The target is a DUF3795 domain-containing protein from Uliginosibacterium sp., and the binder is a minibinder of 63 residues. Every structure and every binding effect described here is computed; none has been measured.

Target sequence: MNKELIAYCGLYCGGCRVYQATQAGKPEHYEDGSPMVCTGCRSLGPVAAWCDTQCAIKQCCRDRGVDNCLACDDNPCDKMTGFMQDPAYPYHLEVQDNMTRLREIGPDAWVRAMEARYRCKACAQTFNWFERTCSACGQPTP

Starting design: QKLSPNSQLALKVLKRAIAKYKKNGGKPPFNPERLKATFEYLVRFAERRGDKLLIAELKKLYQ

Folding the sequences together gives this model.
């Protein structure tokens, strides 16, 4: 199981559109033509530009030497609360429930559960955090 | 009869999205299509949690 799929904030990287495109060998591109690639914010490989340089949660976890906000005594802090209330990215709301689940079942079971959650039950294609319908078969996502 | 803390945050996300849409003149990322997608996401979030009160509050606020 790839534990690097557990983002510092508690998102599942396997649900990210940029990550999925990278894994499929079909990355999207920034306006300047450079490829938009991401192997996860905790990985040693490429990370999408915003996650690499702008994410305050990532920076804070790295400064404190913790793997994610579950390990932080200050959670929920203002950075996390602001992250969860971001109106542009409503899936950020799920991170505290995700981290509670991580504590309950451990990282290996968590990654398996998240992989299953973002797999279309009708056609087994992976959908992303924000998709309302499976792009391959048209069935509603949960 | 009352929303859980996480459900209160979900409602706040929609309130903020609507406020941003109005303030930003309907420009990305707070254009009408994104606002609708955010609303639909939050309804599904509430459905996964079985939170019928949150669904009702989201619909009231969005309309």
């Amino acid at each position: 199981m790839n534990k690097e799929l557990i983002a510092y904030c508690g998102l599942y990287c396997g649900g990210c559109r940029v990550y999925q495109a990278t894994q499929a060998g079909k990355p999207e591109h920034y306006e300047d033509g450079s490829p938009m690639v991401c192997t996860g914010c905790r990985s040693l490989g490429p990370v999408a530009a915003w996650c690499d340089t702008q994410c305050a949660i990532k920076q804070c976890c790295r400064d404190r030497g913790v793997d994610n906000c579950l390990a932080c005594d200050d959670n929920p802090c203002d950075k996390m609360t602001g992250f969860m209330q971001d109106p542009a990215y409503p899936y950020h709301l799920e991170v505290q429930d995700n981290m509670t689940r991580l504590r309950e079942i451990g990282p290996d079971a968590w990654v398996r559960a998240m992989e299953a959650r973002y797999r279309c039950k009708a056609c087994a294609q992976t959908f992303n955090w924000f998709e309302r319908t499976c792009s391959a078969c048209g069935q509603p996502t949960p | 009869q009352k929303l859980s803390p996480n459900s209160q945050l979900a409602l706040k996300v929609l309130k903020r999205a609507i406020a941003k849409y109005k303030k930003n003149g309907g420009k990305p990322p707070f254009n009408p299509e994104r606002l609708k997608a955010t609303f639909e996401y939050l309804v599904r979030f509430a459905e996964r949690r079985g939170d019928k009160l949150l669904i009702a509050e989201l619909k009231k606020l969005y309309q």

In the computed pose, two binder helices and the loop between them lie against target helices and loops. From helix 1, Leu9 packs on the target's Met84 and Gln85, Val13 on its Gln85 and Leu93, and Arg16 on its Gln85 and Pro87, while Asn6 hydrogen-bonds to its Asp97. Phe30, in the loop, meets the target's Pro87 and Ala88. Helix 2 brings Tyr41 to the target's Pro90, Tyr91 and Phe130, and adds charged pairs: Glu40 with target Arg132, Arg48 with target Glu94, and Arg49 with target Asp97. This is the first working design, the one that each new design is built from and compared with.

The first design combines four mutations: Asn6 to Ser, Leu9 to Phe, Val13 to Ile and Thr38 to Ser. The first three alter the helix 1 contacts just described; Thr38, on helix 2, packs on target Pro90. Predicted binding is sharply reduced, and the working design stays as it was. The model gives no trustworthy placement for this variant, so its contacts cannot explain the drop or show which mutation matters.

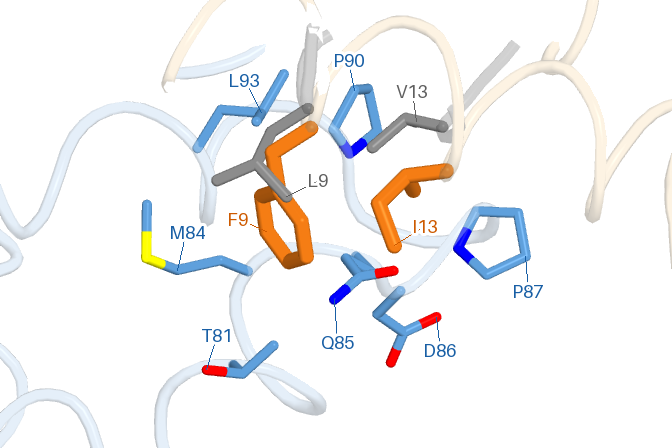
Val13 to Ile and Leu9 to Phe, laid onto the earlier design's pose near target Met84, Gln85, Pro87 and Leu93, with old side chains gray, new ones orange and target residues blue. Only one of the repeated predictions is pictured each time, with dashes for its possible hydrogen bonds; the text goes by what most predictions agree on, which may be fewer bonds.

The next design carries Lys12 to Gln, Gly25 to Lys, Phe39 to Tyr and Arg48 to Asn. Lys12 only grazes target Gln85, and Gly25 and Phe39 have no steady target contact. Arg48 does much more: it pairs with target Glu94, hydrogen-bonds to the backbone of target Pro142 and packs there, although target Arg117, also positive, is close. Predicted binding is essentially unchanged, and the mutations are not kept. Asn48 loses the charged pair and hardly reaches Pro142, and Asn6 loses its bond to Asp97. Gln12 now packs on Gln85 and Tyr41 on target Arg132, gains that may offset the losses.

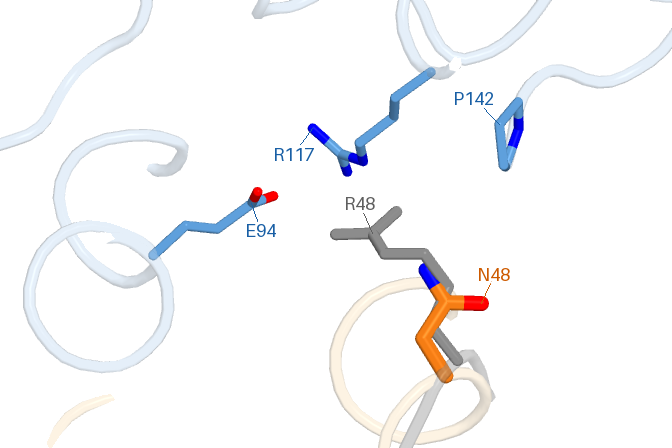
Arg48 to Asn, with target Glu94, Arg117 and Pro142.

Leu9 to Ile and Arg44 to Asp come together in the following design. Leu9 packs on target Met84 and Gln85, and Arg44 lies against target Arg132. The calculation sees no real difference, so the working design stands. Ile9 keeps both contacts and adds target Leu93, which Val13 gives up. Asp44 forms a salt bridge with Arg132, as opposite charges allow, and also packs on target Pro142. These rearrangements bring no predicted net benefit.

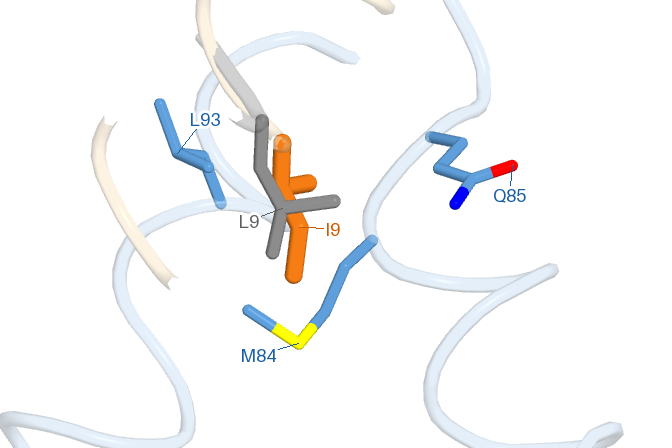
Leu9 to Ile, with target Met84, Gln85 and Leu93.

A single mutation follows, Thr38 to Val, where the threonine packs on target Pro90. This design outperforms the working design in silico and replaces it. Val38 packs on the same proline, so the contact list alone does not explain the gain. A likely reason is that valine, similar in size but without the hydroxyl, suits a nonpolar neighbor better.

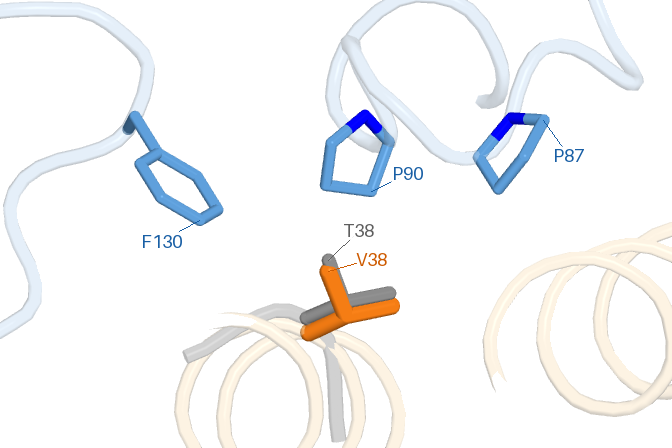
Thr38 to Val, with target Pro87, Pro90 and Phe130.

Arg16 to Gln is also tested alone. In the working design Arg16 hydrogen-bonds to target Gln85 and packs on both Gln85 and Pro87. Predicted affinity neither rises nor falls appreciably, and Arg16 is retained. Gln16 keeps only the packing on Pro87, which suggests that the contacts with Gln85 add little here.

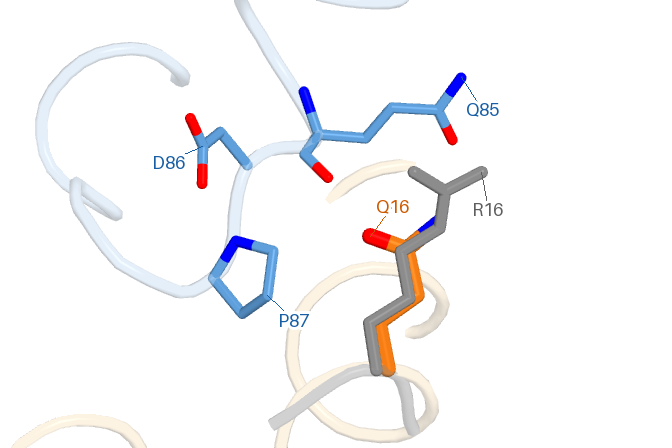
Arg16 to Gln, with target Gln85, Asp86 and Pro87.

Four mutations make up the next design: Leu9 to Tyr, Arg16 to Gln, Ala37 to Phe and Phe45 to His. Leu9 and Arg16 hold their usual places, Ala37 packs on target Phe130, and Phe45 packs on target Leu93 and Glu94. The calculation again finds no clear change, and none of the four is carried forward. Yet the binder shifts on the target. Tyr9 reaches target Pro76, Met80, Met84 and Gln96 and hydrogen-bonds to Thr81; Phe37 meets Pro90 and Arg132; His45 bonds to Asp97. Meanwhile Val13 loses Pro87 and Leu93, and Arg34 loses its hydrogen bond to the backbone of target Ala88. New contacts seem to replace old ones without surpassing them.

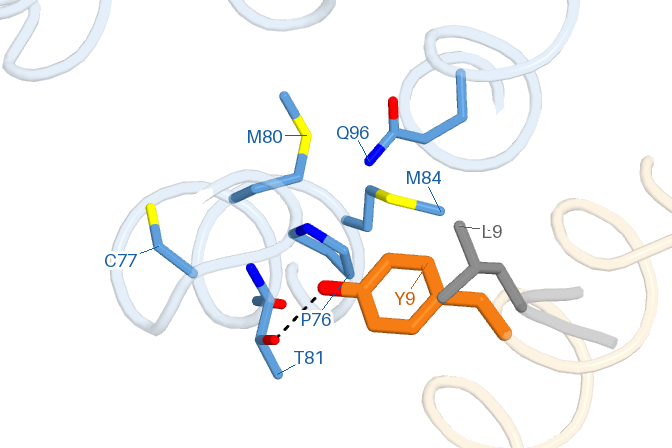
Leu9 to Tyr, with the old binder laid onto the new pose, near target Pro76, Met80, Thr81, Met84 and Gln96.

Leu9 to Ile returns, now joined by Val13 to Thr, Arg34 to Ile and Glu40 to Lys. Val13 packs on target Gln85, Pro87 and Leu93; Arg34 bonds to Ala88's backbone and packs on Phe130; Glu40 pairs with Arg132. The design is strongly disfavored by the calculation, and the working design remains. Thr13 loses Leu93, Ile34 has no steady contact, and Lys40 keeps only a hydrogen bond from its own backbone to Arg132. Placing a positive side chain by a positive target residue probably hurts, but the four effects cannot be separated.

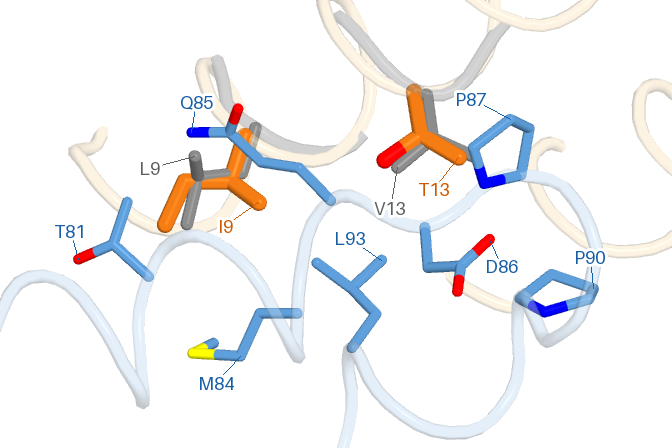
Val13 to Thr and Leu9 to Ile, with target Met84, Gln85, Pro87 and Leu93.

Another design joins Ala10 to Arg, Arg16 to Glu, Tyr41 to Val and Phe45 to Leu. Ala10 packs on target Leu93, Arg16 touches Gln85 and Pro87, Phe45 covers Leu93 and Glu94, and Tyr41 packs on Pro90, Tyr91 and Phe130 while hydrogen-bonding to Glu94. Predicted affinity falls steeply, and the mutations are dropped. The modelled placement is too uncertain to read contacts from, so the cause stays open.

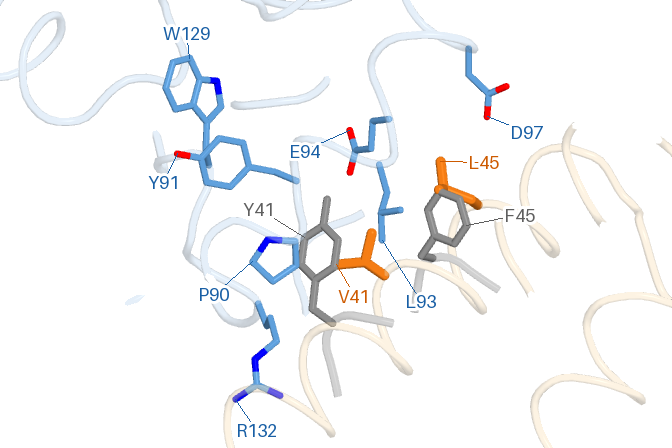
Tyr41 to Val and Phe45 to Leu, with target Pro90, Tyr91, Leu93 and Glu94.

Tyr41 changes again, this time to Trp, together with Arg44 to His. Tyr41 has the contacts just listed; Arg44 packs on target Arg132 and hydrogen-bonds to the backbone of Thr141. Predicted binding is improved, and this becomes the working design. Trp41 packs on Pro90, Tyr91, Glu94, Phe130 and Arg132 and hydrogen-bonds to the backbone of Trp129. His44 still packs on Arg132 but bonds to the backbone of Pro142. The larger aromatic ring plausibly helps by covering more of the target, though the pair was tested only together.

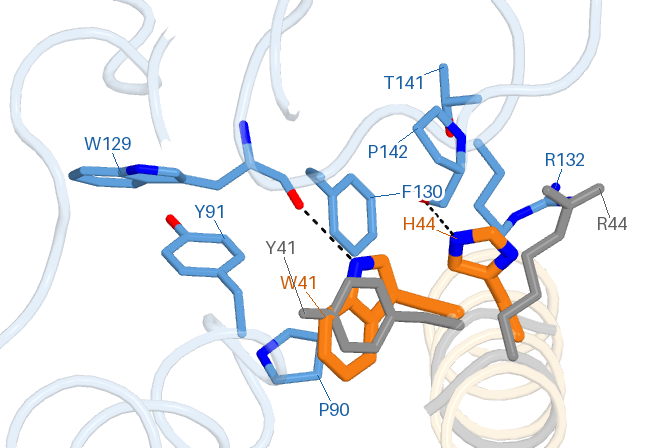
Tyr41 to Trp and Arg44 to His, with target Pro90, Trp129, Phe130, Arg132 and Pro142.

The next design has Asn6 to Met, Lys20 to Ile, Phe30 to Met and His44 to Arg. In the working design Asn6 and Lys20 make only slight contacts, Phe30 has no steady one, and His44 has the role just described. The combination is predicted to boost binding, so all four mutations are carried forward. Met6 now packs on target Met84, while Ile20 and Met30 both pack on Pro87. Arg44 hydrogen-bonds to Arg132's backbone and packs on Pro142. Added nonpolar contact is a reasonable explanation, but no single mutation can claim the gain.

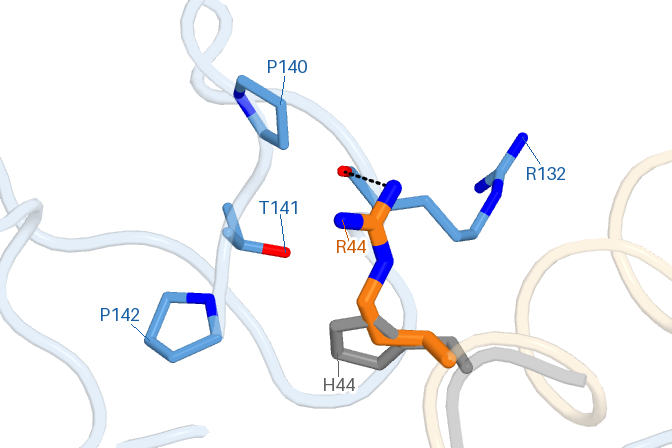
His44 to Arg, with target Arg132, Pro140, Thr141 and Pro142.

Arg48 to Lys is then tried alone, at the position that pairs with target Glu94 and holds Pro142. It underperforms the working design in silico and is set aside. Lys48 keeps the hydrogen bond to Pro142's backbone and the packing, but loses the salt bridge, and Arg44 loses its bond to Arg132's backbone. Losing the charged pair probably contributes, although Asn48 lost it in an earlier group without a net penalty.

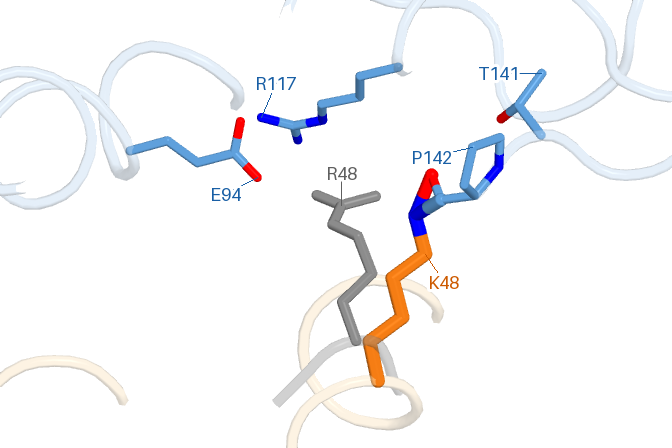
Arg48 to Lys, with target Glu94, Arg117, Thr141 and Pro142.

Val13 to Thr reappears beside Ala17 to Pro. Val13 packs on target Gln85 and Leu93; Ala17 merely brushes Pro87. Predicted binding drops heavily, and the working design is kept. Both new residues pack on Pro87, but Leu9 loses Met84 and Leu93, and Arg16 loses its bond to Gln85. Proline tends to disturb a helix, which may explain losses at neighboring positions.

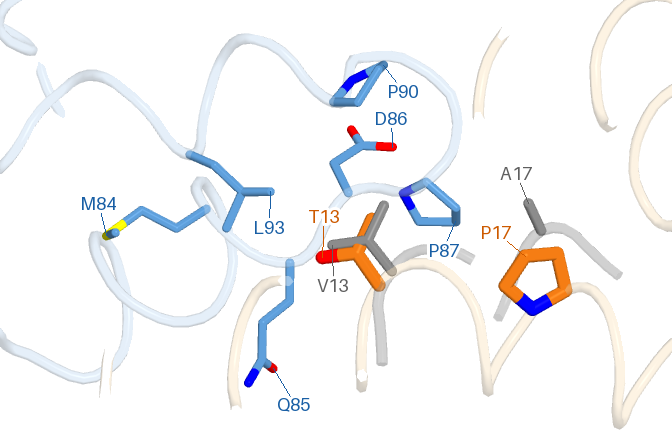
Val13 to Thr and Ala17 to Pro, with target Met84, Gln85, Pro87 and Leu93.

Helix 2 takes four mutations at once: Arg34 to Trp, Ala37 to Tyr, Glu40 to Asp and Trp41 to Asn. They replace Arg34's bond to Ala88's backbone, Ala37's packing on Phe130, Glu40's salt bridge with Arg132 and Trp41's broad aromatic contact. The calculation puts this design far below the working design, which is unchanged. Tyr37 gains contacts with Pro90, Phe130 and Arg132, but Asp40 hardly meets Arg132 and Asn41 keeps only Pro90 and Arg132. A small polar residue in place of tryptophan is a likely contributor, not a proven one.

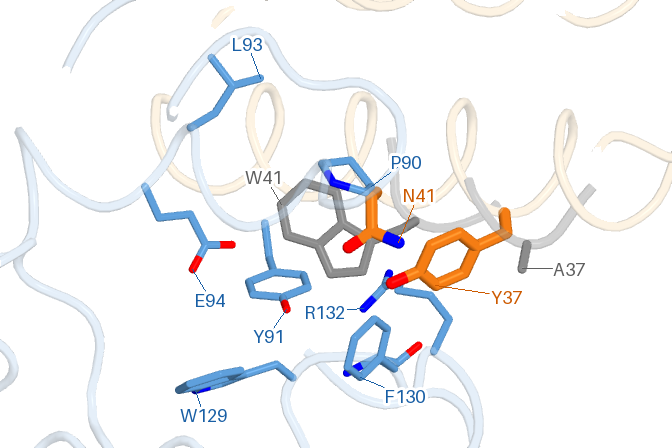
Trp41 to Asn and Ala37 to Tyr, with target Pro90, Tyr91, Glu94, Phe130 and Arg132.

Arg34 to Glu isolates one of those positions, where arginine bonds to Ala88's backbone and packs on Phe130. The mutation is predicted to diminish binding, and Arg34 stays. Glu34 has no steady target contact, and Val38 also loses its packing on Pro90 and Phe130. The loss of arginine's own contacts is the simplest explanation.

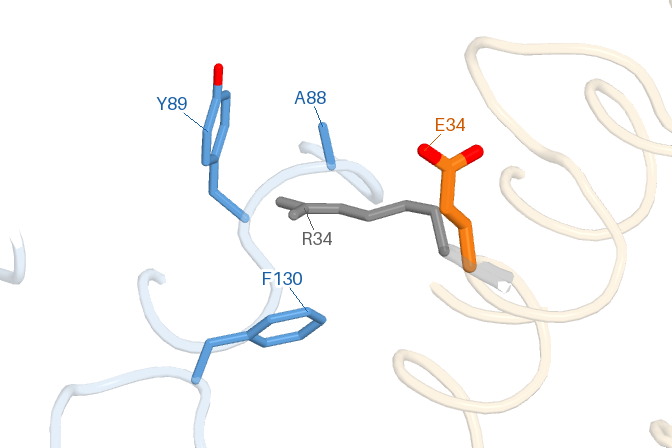
Arg34 to Glu, with target Ala88, Tyr89 and Phe130.

Arg34 to Pro is paired with Arg48 to Lys, affecting the anchor at Ala88 and Phe130 and the one at Glu94 and Pro142. Predicted affinity falls by a wide margin, and neither mutation is kept. Pro34 has no steady contact, and Lys48 is left near the like-charged Arg117 without its former partners. Proline's poor fit within a helix may add to the damage.

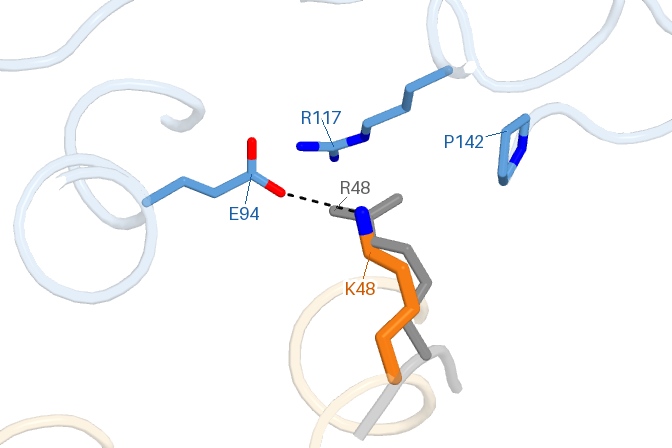
Arg48 to Lys, in the design that also has Arg34 to Pro, with target Glu94, Arg117 and Pro142.

Leu9 to Gln and Arg48 to Phe form another pair. Leu9 packs on target Met84, Gln85 and Leu93, and Arg48 has its usual salt bridge and Pro142 contacts. The design is disfavored by the calculation, and the working design holds. Gln9 keeps only Gln85, now with a hydrogen bond, and Phe48 keeps only the packing on Pro142. Glu40 also loses Arg132. Swapping a nonpolar side chain for a polar one, and a charged one for a neutral one, plausibly weakens both sites.

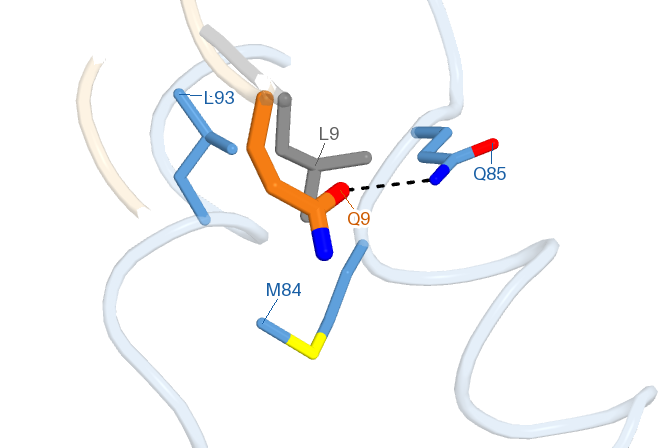
Leu9 to Gln, with target Met84, Gln85 and Leu93.

The best design overall is therefore the one that gained Met6, Ile20 and Met30 and regained Arg44, on top of Val38 and Trp41. Its predicted binding is far better than that of the starting design.

Final design: QKLSPMSQLALKVLKRAIAIYKKNGGKPPMNPERLKAVFEWLVRFAERRGDKLLIAELKKLYQ

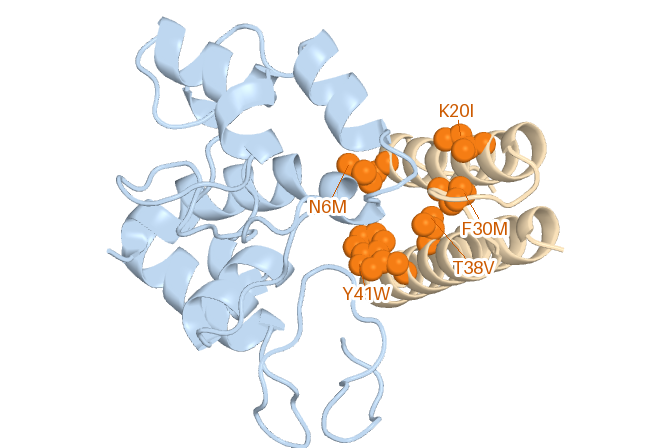
The whole final complex, with the target pale blue, the binder pale orange and the side chains that differ from the start shown as orange spheres.

The predictions favor a nonpolar strip on helix 1, with charged anchors and a large aromatic on helix 2. Leucine at 9 and valine at 13 suit the target's Met84 and Leu93; isoleucine at 9 looks tolerable, while glutamine at 9 and threonine at 13 appear only in designs that lose. Nonpolar residues at 6, 20 and 30 are favored as a group, near Met84 and Pro87. Valine at 38 has the clearest support, since it was tested alone. Tryptophan at 41 covers the most target surface, though its gain came with a second mutation.

Arginine is preferred at 34, for Ala88's backbone and Phe130, and at 48, for Glu94 and Pro142; single mutations at both positions reduced predicted binding. Glutamate at 40 suits Arg132, while lysine and aspartate there occur only in poor combinations. Positions 16 and 44 look more forgiving: glutamine alone at 16 changed little, and arginine, histidine and aspartate at 44 all occur in designs that held level or improved. The designs to avoid are those that put proline within the helices, place positive charge at 40 facing Arg132, or give up the arginine at 34.